# Reading a nanobody interface with a WYL domain protein

The target, a WYL domain-containing protein from Bacteroidota: MNDIIIEAIENRKILSFFYKEHYRVVEPHTFGIVSKGNENLSGFQIDGTSESIVVPDWGLFTIDKMVGLKILNESFVETRPNYTKGDSRMVEIYKEL

The starting binder, a nanobody: QVQLQESGGGLVQAGGSLRLSCTTSGFTGGIYVASWFRQAPGEEREFVGAIEYRRGFLYYADSVKGRFTISRDNAKNTFYLQMNSLKTEDTAVYYCAADARYGNPRGSERYWGQGTQVTVSS

The site spans target strand residues S16, F18, H22, Y23, V25 and D47, and loop residues E21, G48, T49, V67, G68, K70, L72 and E74. Numbering runs sequentially along each chain, without an antibody scheme.

All structures and binding effects here are computed predictions, not laboratory measurements. Each candidate is made from the running best and compared with it, and its edits carry forward only where stated.

## The CDR2 face and its neighbours

Is predicted binding stronger or weaker with R55Q+F57T?

Weaker. In the starting CDR2, R55 forms a salt bridge with target E74, and F57 rests against target K70 and L72. Glutamine lacks the charge and threonine offers less nonpolar surface, which may explain the loss, but the candidate has no reliably placed complex to inspect.

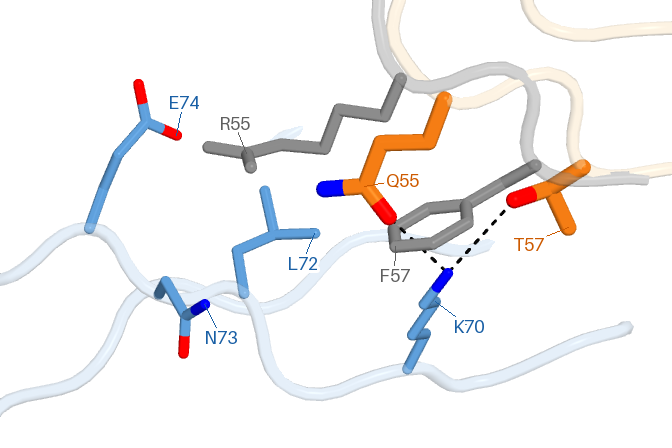
R55Q+F57T near target K70, L72 and E74, with old side chains gray, new ones orange and target residues blue. Throughout, dashed lines are the polar contacts of just the one model drawn; only those that persist from model to model count as bonds in the text.

Does G56D+G107R improve the modelled fit with the target?

Yes, predicted binding improves, and this becomes the running best. Position 56 in CDR2 has no stable target contact before or after. In CDR3, G107 grazes target G48, while R107 finds no lasting partner. The contacts do not explain the gain.

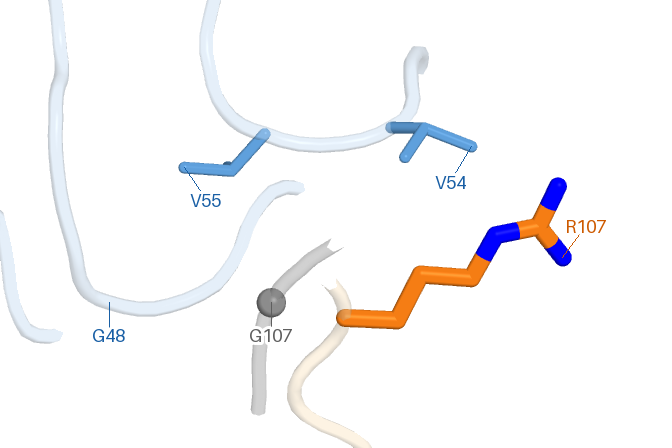
G107R near target G48, V54 and V55.

Does R55F+Y59N strengthen the binder's hold?

No, predicted binding gets weaker. In CDR2, Y59 hydrogen-bonds to target S16 and lies against F17, F18, Y23, G68 and K70; the smaller asparagine keeps only F18. Binder F55 trades the salt bridge to target E74 for packing against K70 and L72. The binder shifts and its R54 picks up target E74, apparently without making up the loss.

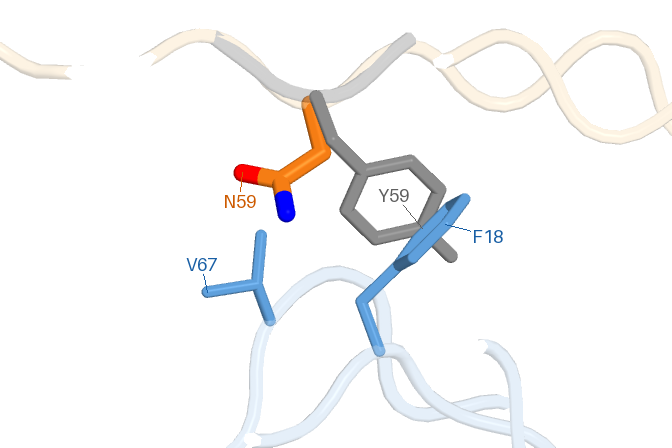
Y59N near target F18 and V67, with the old binder laid onto the new pose.

How would you characterise the binding outcome of E52Q+Y59W?

Greatly impaired, in the prediction. Binder E52, in CDR2, leans on target Y23, which binder Y59 also touches. Glutamine removes a charge, while tryptophan adds bulk and lacks tyrosine's hydroxyl. Either could disturb this patch, but no dependable pose emerges to show how.

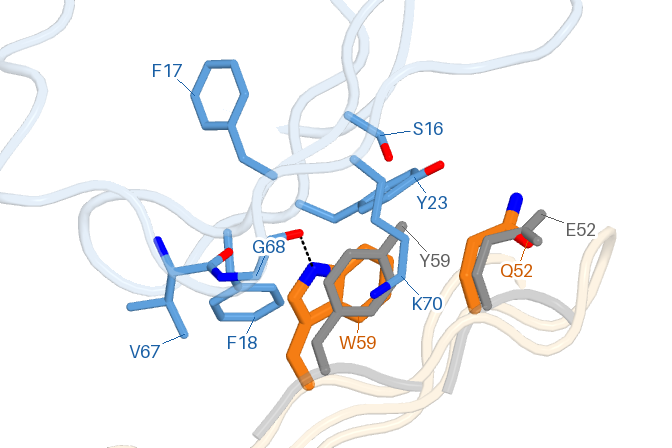
E52Q+Y59W near target S16, F18, Y23 and K70.

## CDR3 and the adjoining loops

Does G103P+R110L improve complementarity at the interface?

Yes, computed binding improves, and both CDR3 edits join the running best. R110 hydrogen-bonds to the backbone of target E21, whereas leucine only brushes target E21, H22 and T49. Position 103 makes no steady contact either way. Elsewhere, binder Y32 gains packing with target D47, binder S35 meets target F18, and binder Y59 adds a hydrogen bond to target Y23. The benefit may be indirect, perhaps through a stiffer or better seated loop.

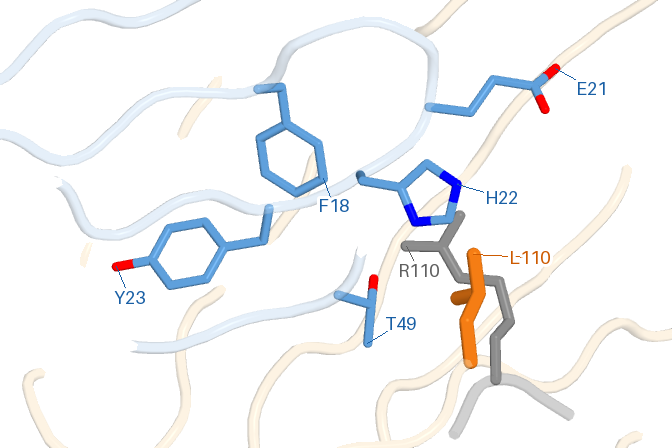
R110L near target E21, H22 and T49.

Which word suits the predicted binding of F57Q+R101E: stronger or weaker?

Weaker. R101 in CDR3 forms a salt bridge with target D47; glutamate, which shares that aspartate's charge, makes no lasting contact. Binder R106 also loses its bridge to target D47, though binder R54 gains one. Binder Q57 keeps target K70 but lets go of L72. The charge reversal is a plausible cause, though it is not isolated.

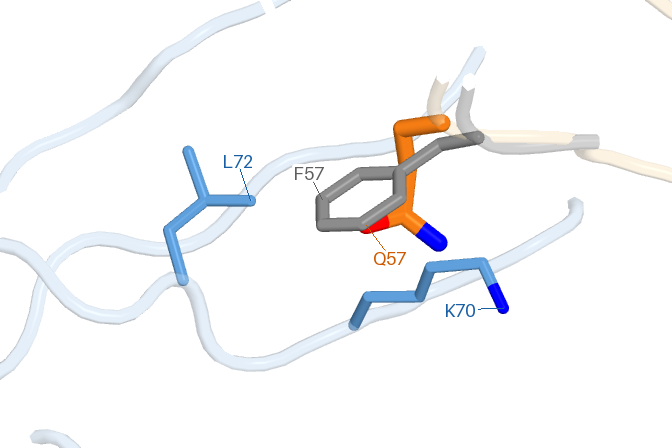
F57Q beside target K70 and L72.

Does F57P+Y59V tighten the binder's grip?

No, predicted binding gets much weaker. Valine retains only target G68, giving up tyrosine's hydrogen bonds to target S16 and Y23 and its packing with F18, Y23 and K70. Proline just skims target K70, where phenylalanine covers K70 and L72. Together, these short side chains probably leave too much of the surface uncovered.

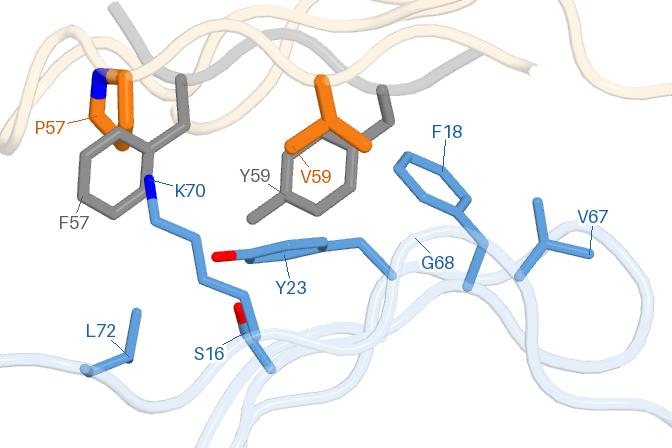
F57P+Y59V near target S16, F18, Y23, G68, K70 and L72.

What is the expected binding outcome of S35K+R106W?

Severely impaired binding is predicted, with no trustworthy pose. In the running best, S35 in CDR1 sits against target F18, and R106 in CDR3 pairs with target D47. A long, charged lysine may fit poorly beside that aromatic ring, and tryptophan cannot form a salt bridge.

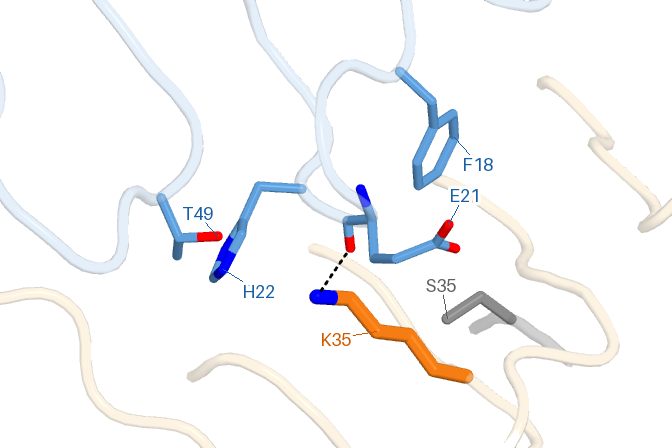
S35K near target F18, E21 and H22.

Does E52K+R55K+Y59W make the two surfaces a better match?

No, modelled binding worsens sharply. The edits reverse a charge beside target Y23, shorten the binder's partner for target E74, and remove the hydroxyl that bonds to target S16 and Y23. The new complex is too uncertain to reveal which matters most.

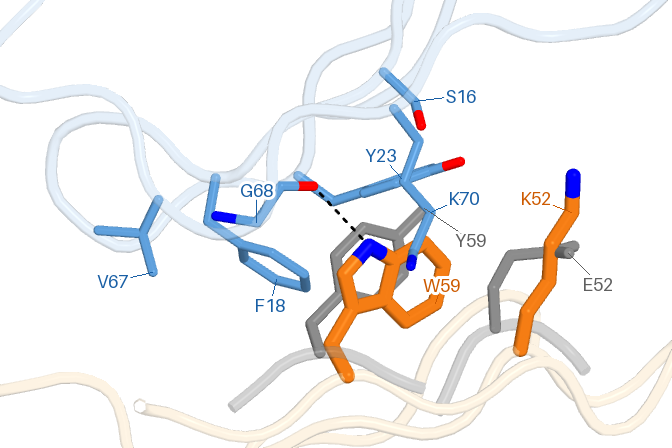
E52K+Y59W near target S16, F18 and Y23.

## Around target D47 and Y23

Does R101D+E109T strengthen how the binder holds the target?

No, binding is predicted to be far weaker. Aspartate at binder position 101 loses the salt bridge to target D47, and threonine loses the faint contact of CDR3's E109 with target T49. Binder R54 takes up target D47, but binder S35 and F57 part from target F18 and K70, respectively. As with R101E, an acid seems ill suited to facing another acid.

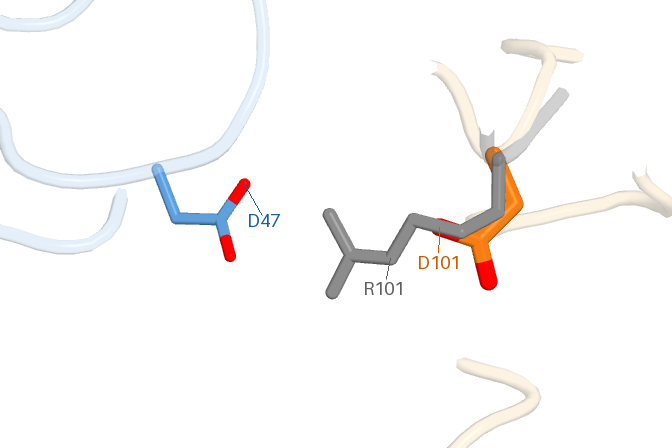
R101D with target D47.

Is Y32N+S108T expected to give stronger or weaker binding?

Much weaker, by prediction. Asparagine in CDR1 preserves a hydrogen bond to target D47 but lacks the ring's packing against target Y23 and D47. Position 108 in CDR3 makes only glancing contacts either way. The binder also loses R101's salt bridge and Y59's hydrogen bond to target Y23, suggesting that the Y32 ring may help organise its neighbours.

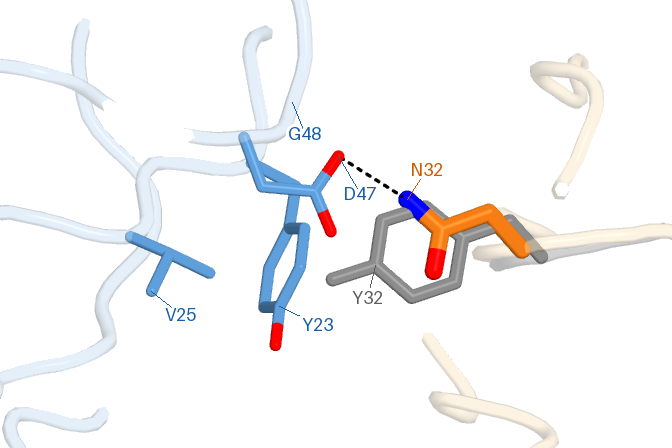
Y32N near target Y23, V25, D47 and G48.

Does G30S+E52D+F57I improve complementarity with the target?

Yes, predicted binding improves, and all three edits enter the running best. Binder D52 stays against target Y23 and adds a hydrogen bond to it, perhaps because the shorter acid is better positioned. Binder I57 keeps target K70 but not L72, and S30 in CDR1, like the glycine, has no steady partner.

Nearby, binder Y32 gains a hydrogen bond to the backbone of target G48 while leaving target Y23. Binder R54 replaces R106 at target D47, binder R55 reaches target V25, and binder L58 loses its backbone hydrogen bond to target K70. No single edit can take the credit.

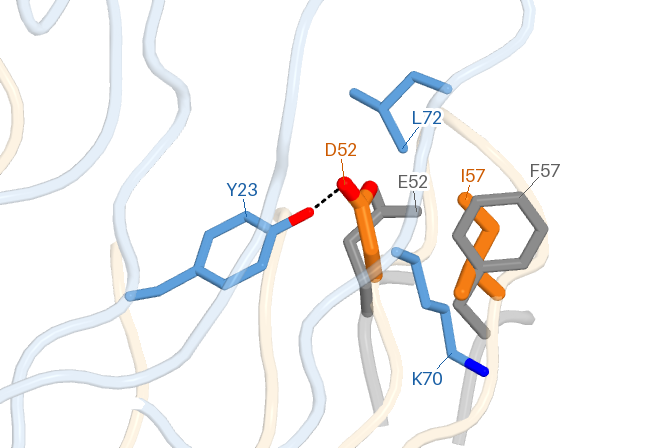
E52D+F57I near target Y23, K70 and L72.

Does Y59D+E109H give the binder a firmer hold?

No, computed binding gets far weaker. Aspartate only grazes target G68 and K70, abandoning tyrosine's contacts with target S16, F18 and Y23, and binder D52 loses target Y23 too. Histidine brushes target T49 just as glutamate does, so the small acid facing an aromatic patch is the likelier cause.

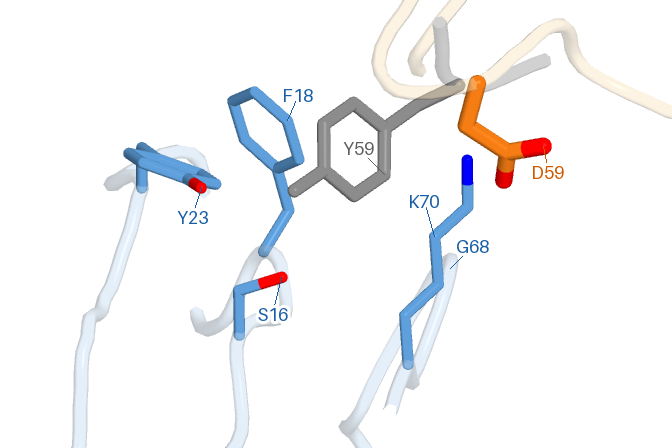
Y59D near target S16, F18, Y23, G68 and K70.

How does binding fare with V33T+Y59F?

Predicted binding is impaired. Phenylalanine preserves the ring's packing but cannot hydrogen-bond to target S16 and Y23. Threonine in CDR1 touches target Y23 as valine does. This suggests that the tyrosine hydroxyl matters, although V33T and lost contacts with target G48 and V25 may contribute.

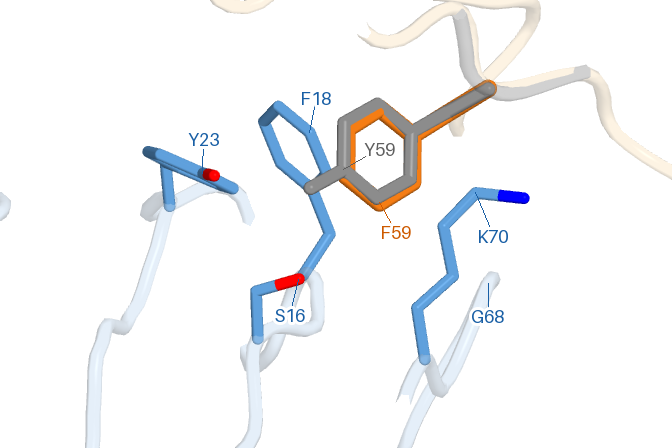
Y59F near target S16, F18 and Y23.

Does Y32H+R55I+D99F make modelled binding stronger or weaker?

Far weaker, with no credible predicted pose. In the running best, Y32 hydrogen-bonds to target D47 and G48, while R55 lies along target V25 and L72 and pairs with E74. Isoleucine cannot supply that charge, and histidine may lack tyrosine's reach. Phenylalanine also adds bulk where CDR3's D99 only skims target Y23, G48 and T49.

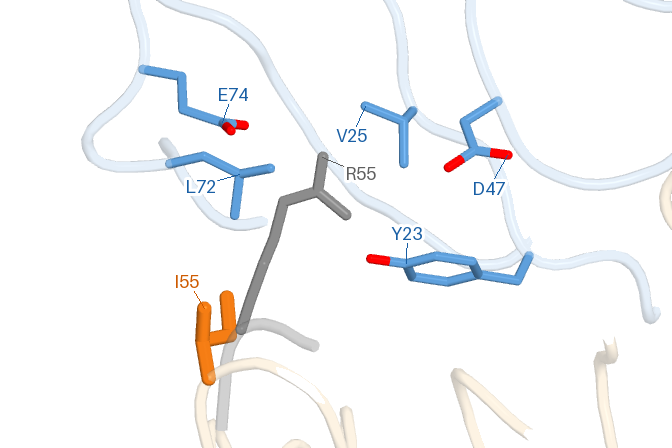
R55I near target V25, L72 and E74.

Does V33F+Y59W improve the fit at the interface?

No, predicted binding worsens greatly. Binder F33 keeps target Y23 and adds F18. Binder W59 gains a hydrogen bond to the backbone of target G68, but loses target F18 and the hydrogen bonds to S16 and Y23. Binder Y32 also releases target G48. The new contacts seem a poor substitute for those tyrosine makes.

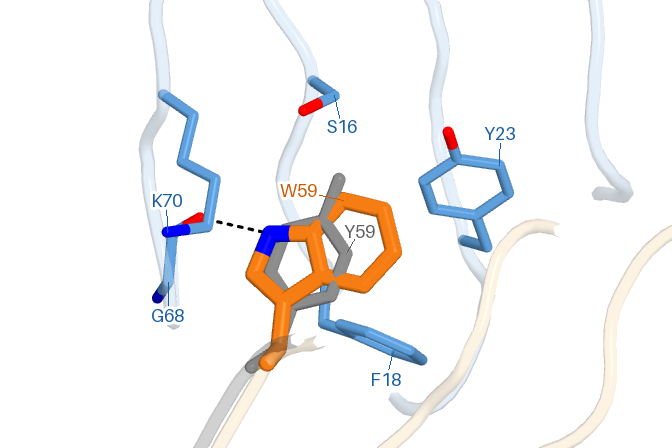
Y59W near target S16, F18, Y23 and G68.

## The target's D47–T49 stretch and H22

Does R54I+S108Q strengthen the binder's hold on the target?

No, predicted binding stays roughly where it is, and the running best is unchanged. Isoleucine in CDR2 drops the salt bridge to target D47. Glutamine in CDR3 turns serine's light touch into hydrogen bonds with target D47 and the G48 backbone. The loss and gain may cancel.

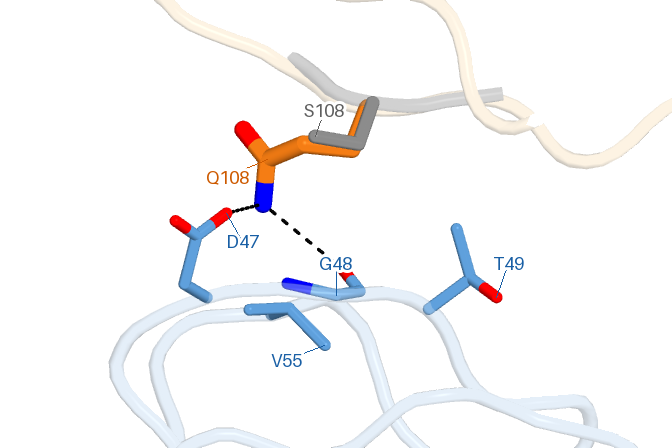
S108Q near target D47, G48 and T49.

How would you describe binding after I57E+R101K+S108R?

Impaired, according to the prediction. Binder E57 now forms a salt bridge with target K70 and touches L72, and binder R108 pairs with target D47. However, lysine fails to keep binder R101's bridge to that aspartate, and binder Y32 loses target G48. New charge pairs apparently need not compensate for established ones, and positive charge alone seems insufficient at position 101.

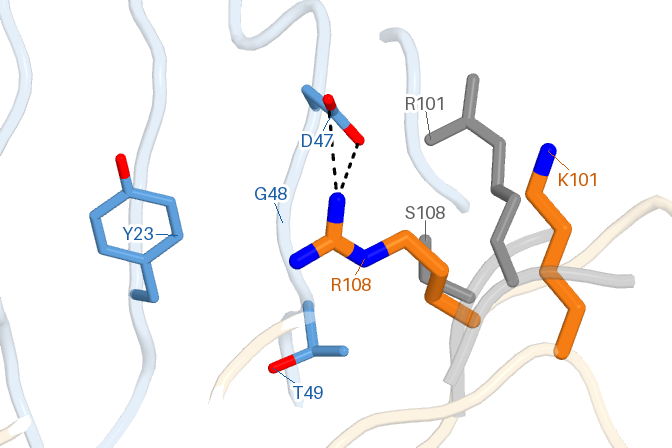
R101K+S108R near target Y23, D47 and G48.

Which describes predicted binding with A50V+L110V: stronger or weaker?

Weaker. Binder L110 by now rests against target H22, which the shorter valine scarcely reaches. In CDR2, valine keeps alanine's contact with target F18 and adds Y23. Binder R55 and I57 shift partners, and binder Y32 loses its bond to target G48. Lost reach or added crowding could be responsible.

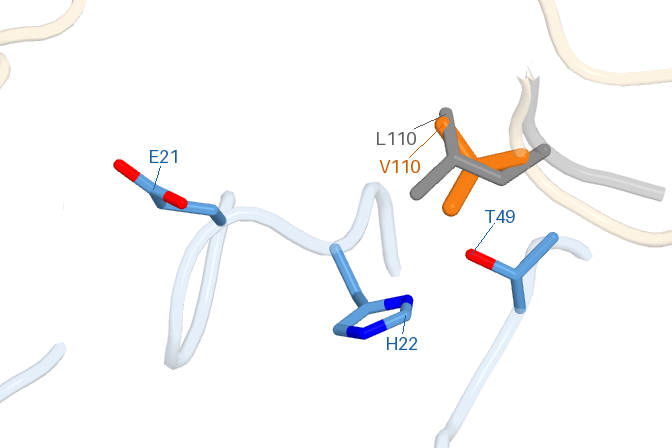
L110V near target E21, H22 and T49.

## The whole interface

The overall best design carries G30S+E52D+G56D+F57I+G103P+G107R+R110L. It is predicted to bind far better than the start, and its interface is modelled with confidence.

Its sequence: QVQLQESGGGLVQAGGSLRLSCTTSGFTGSIYVASWFRQAPGEEREFVGAIDYRRDILYYADSVKGRFTISRDNAKNTFYLQMNSLKTEDTAVYYCAADARYPNPRRSELYWGQGTQVTVSS

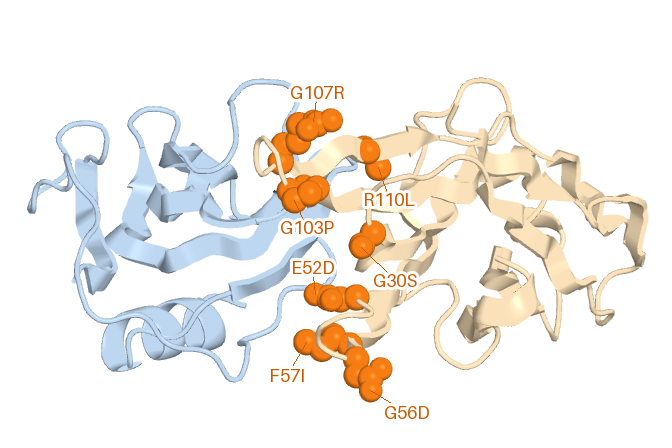
The final complex, with the target pale blue, the binder pale orange and side chains that differ from the start as orange spheres.

Because every candidate combines edits, preferences at single positions are inferences. The predictions favor a binder that covers target F18 and Y23 while supplying hydrogen bonds around them. Tyrosine at binder position 59 does both, and aspartate at 52 bonds to target Y23. Small binder residues V33, S35 and A50 fill in beside framework F37 and F47. The framework's R45, never edited, pairs with target E21.

Around this centre, the predictions favor binder Y32 and R101 facing target D47, and binder R55 reaching across target V25 and L72 to E74. Nonpolar isoleucine at 57 and leucine at 110 suit target K70 and H22, respectively. Binder R54 appears replaceable when glutamine at 108 also engages target D47.

The predictions argue against replacing binder Y59, even with another aromatic, or giving up Y32 or R55. They also disfavor acids or lysine at 101, and added bulk at 33, 35 or 50.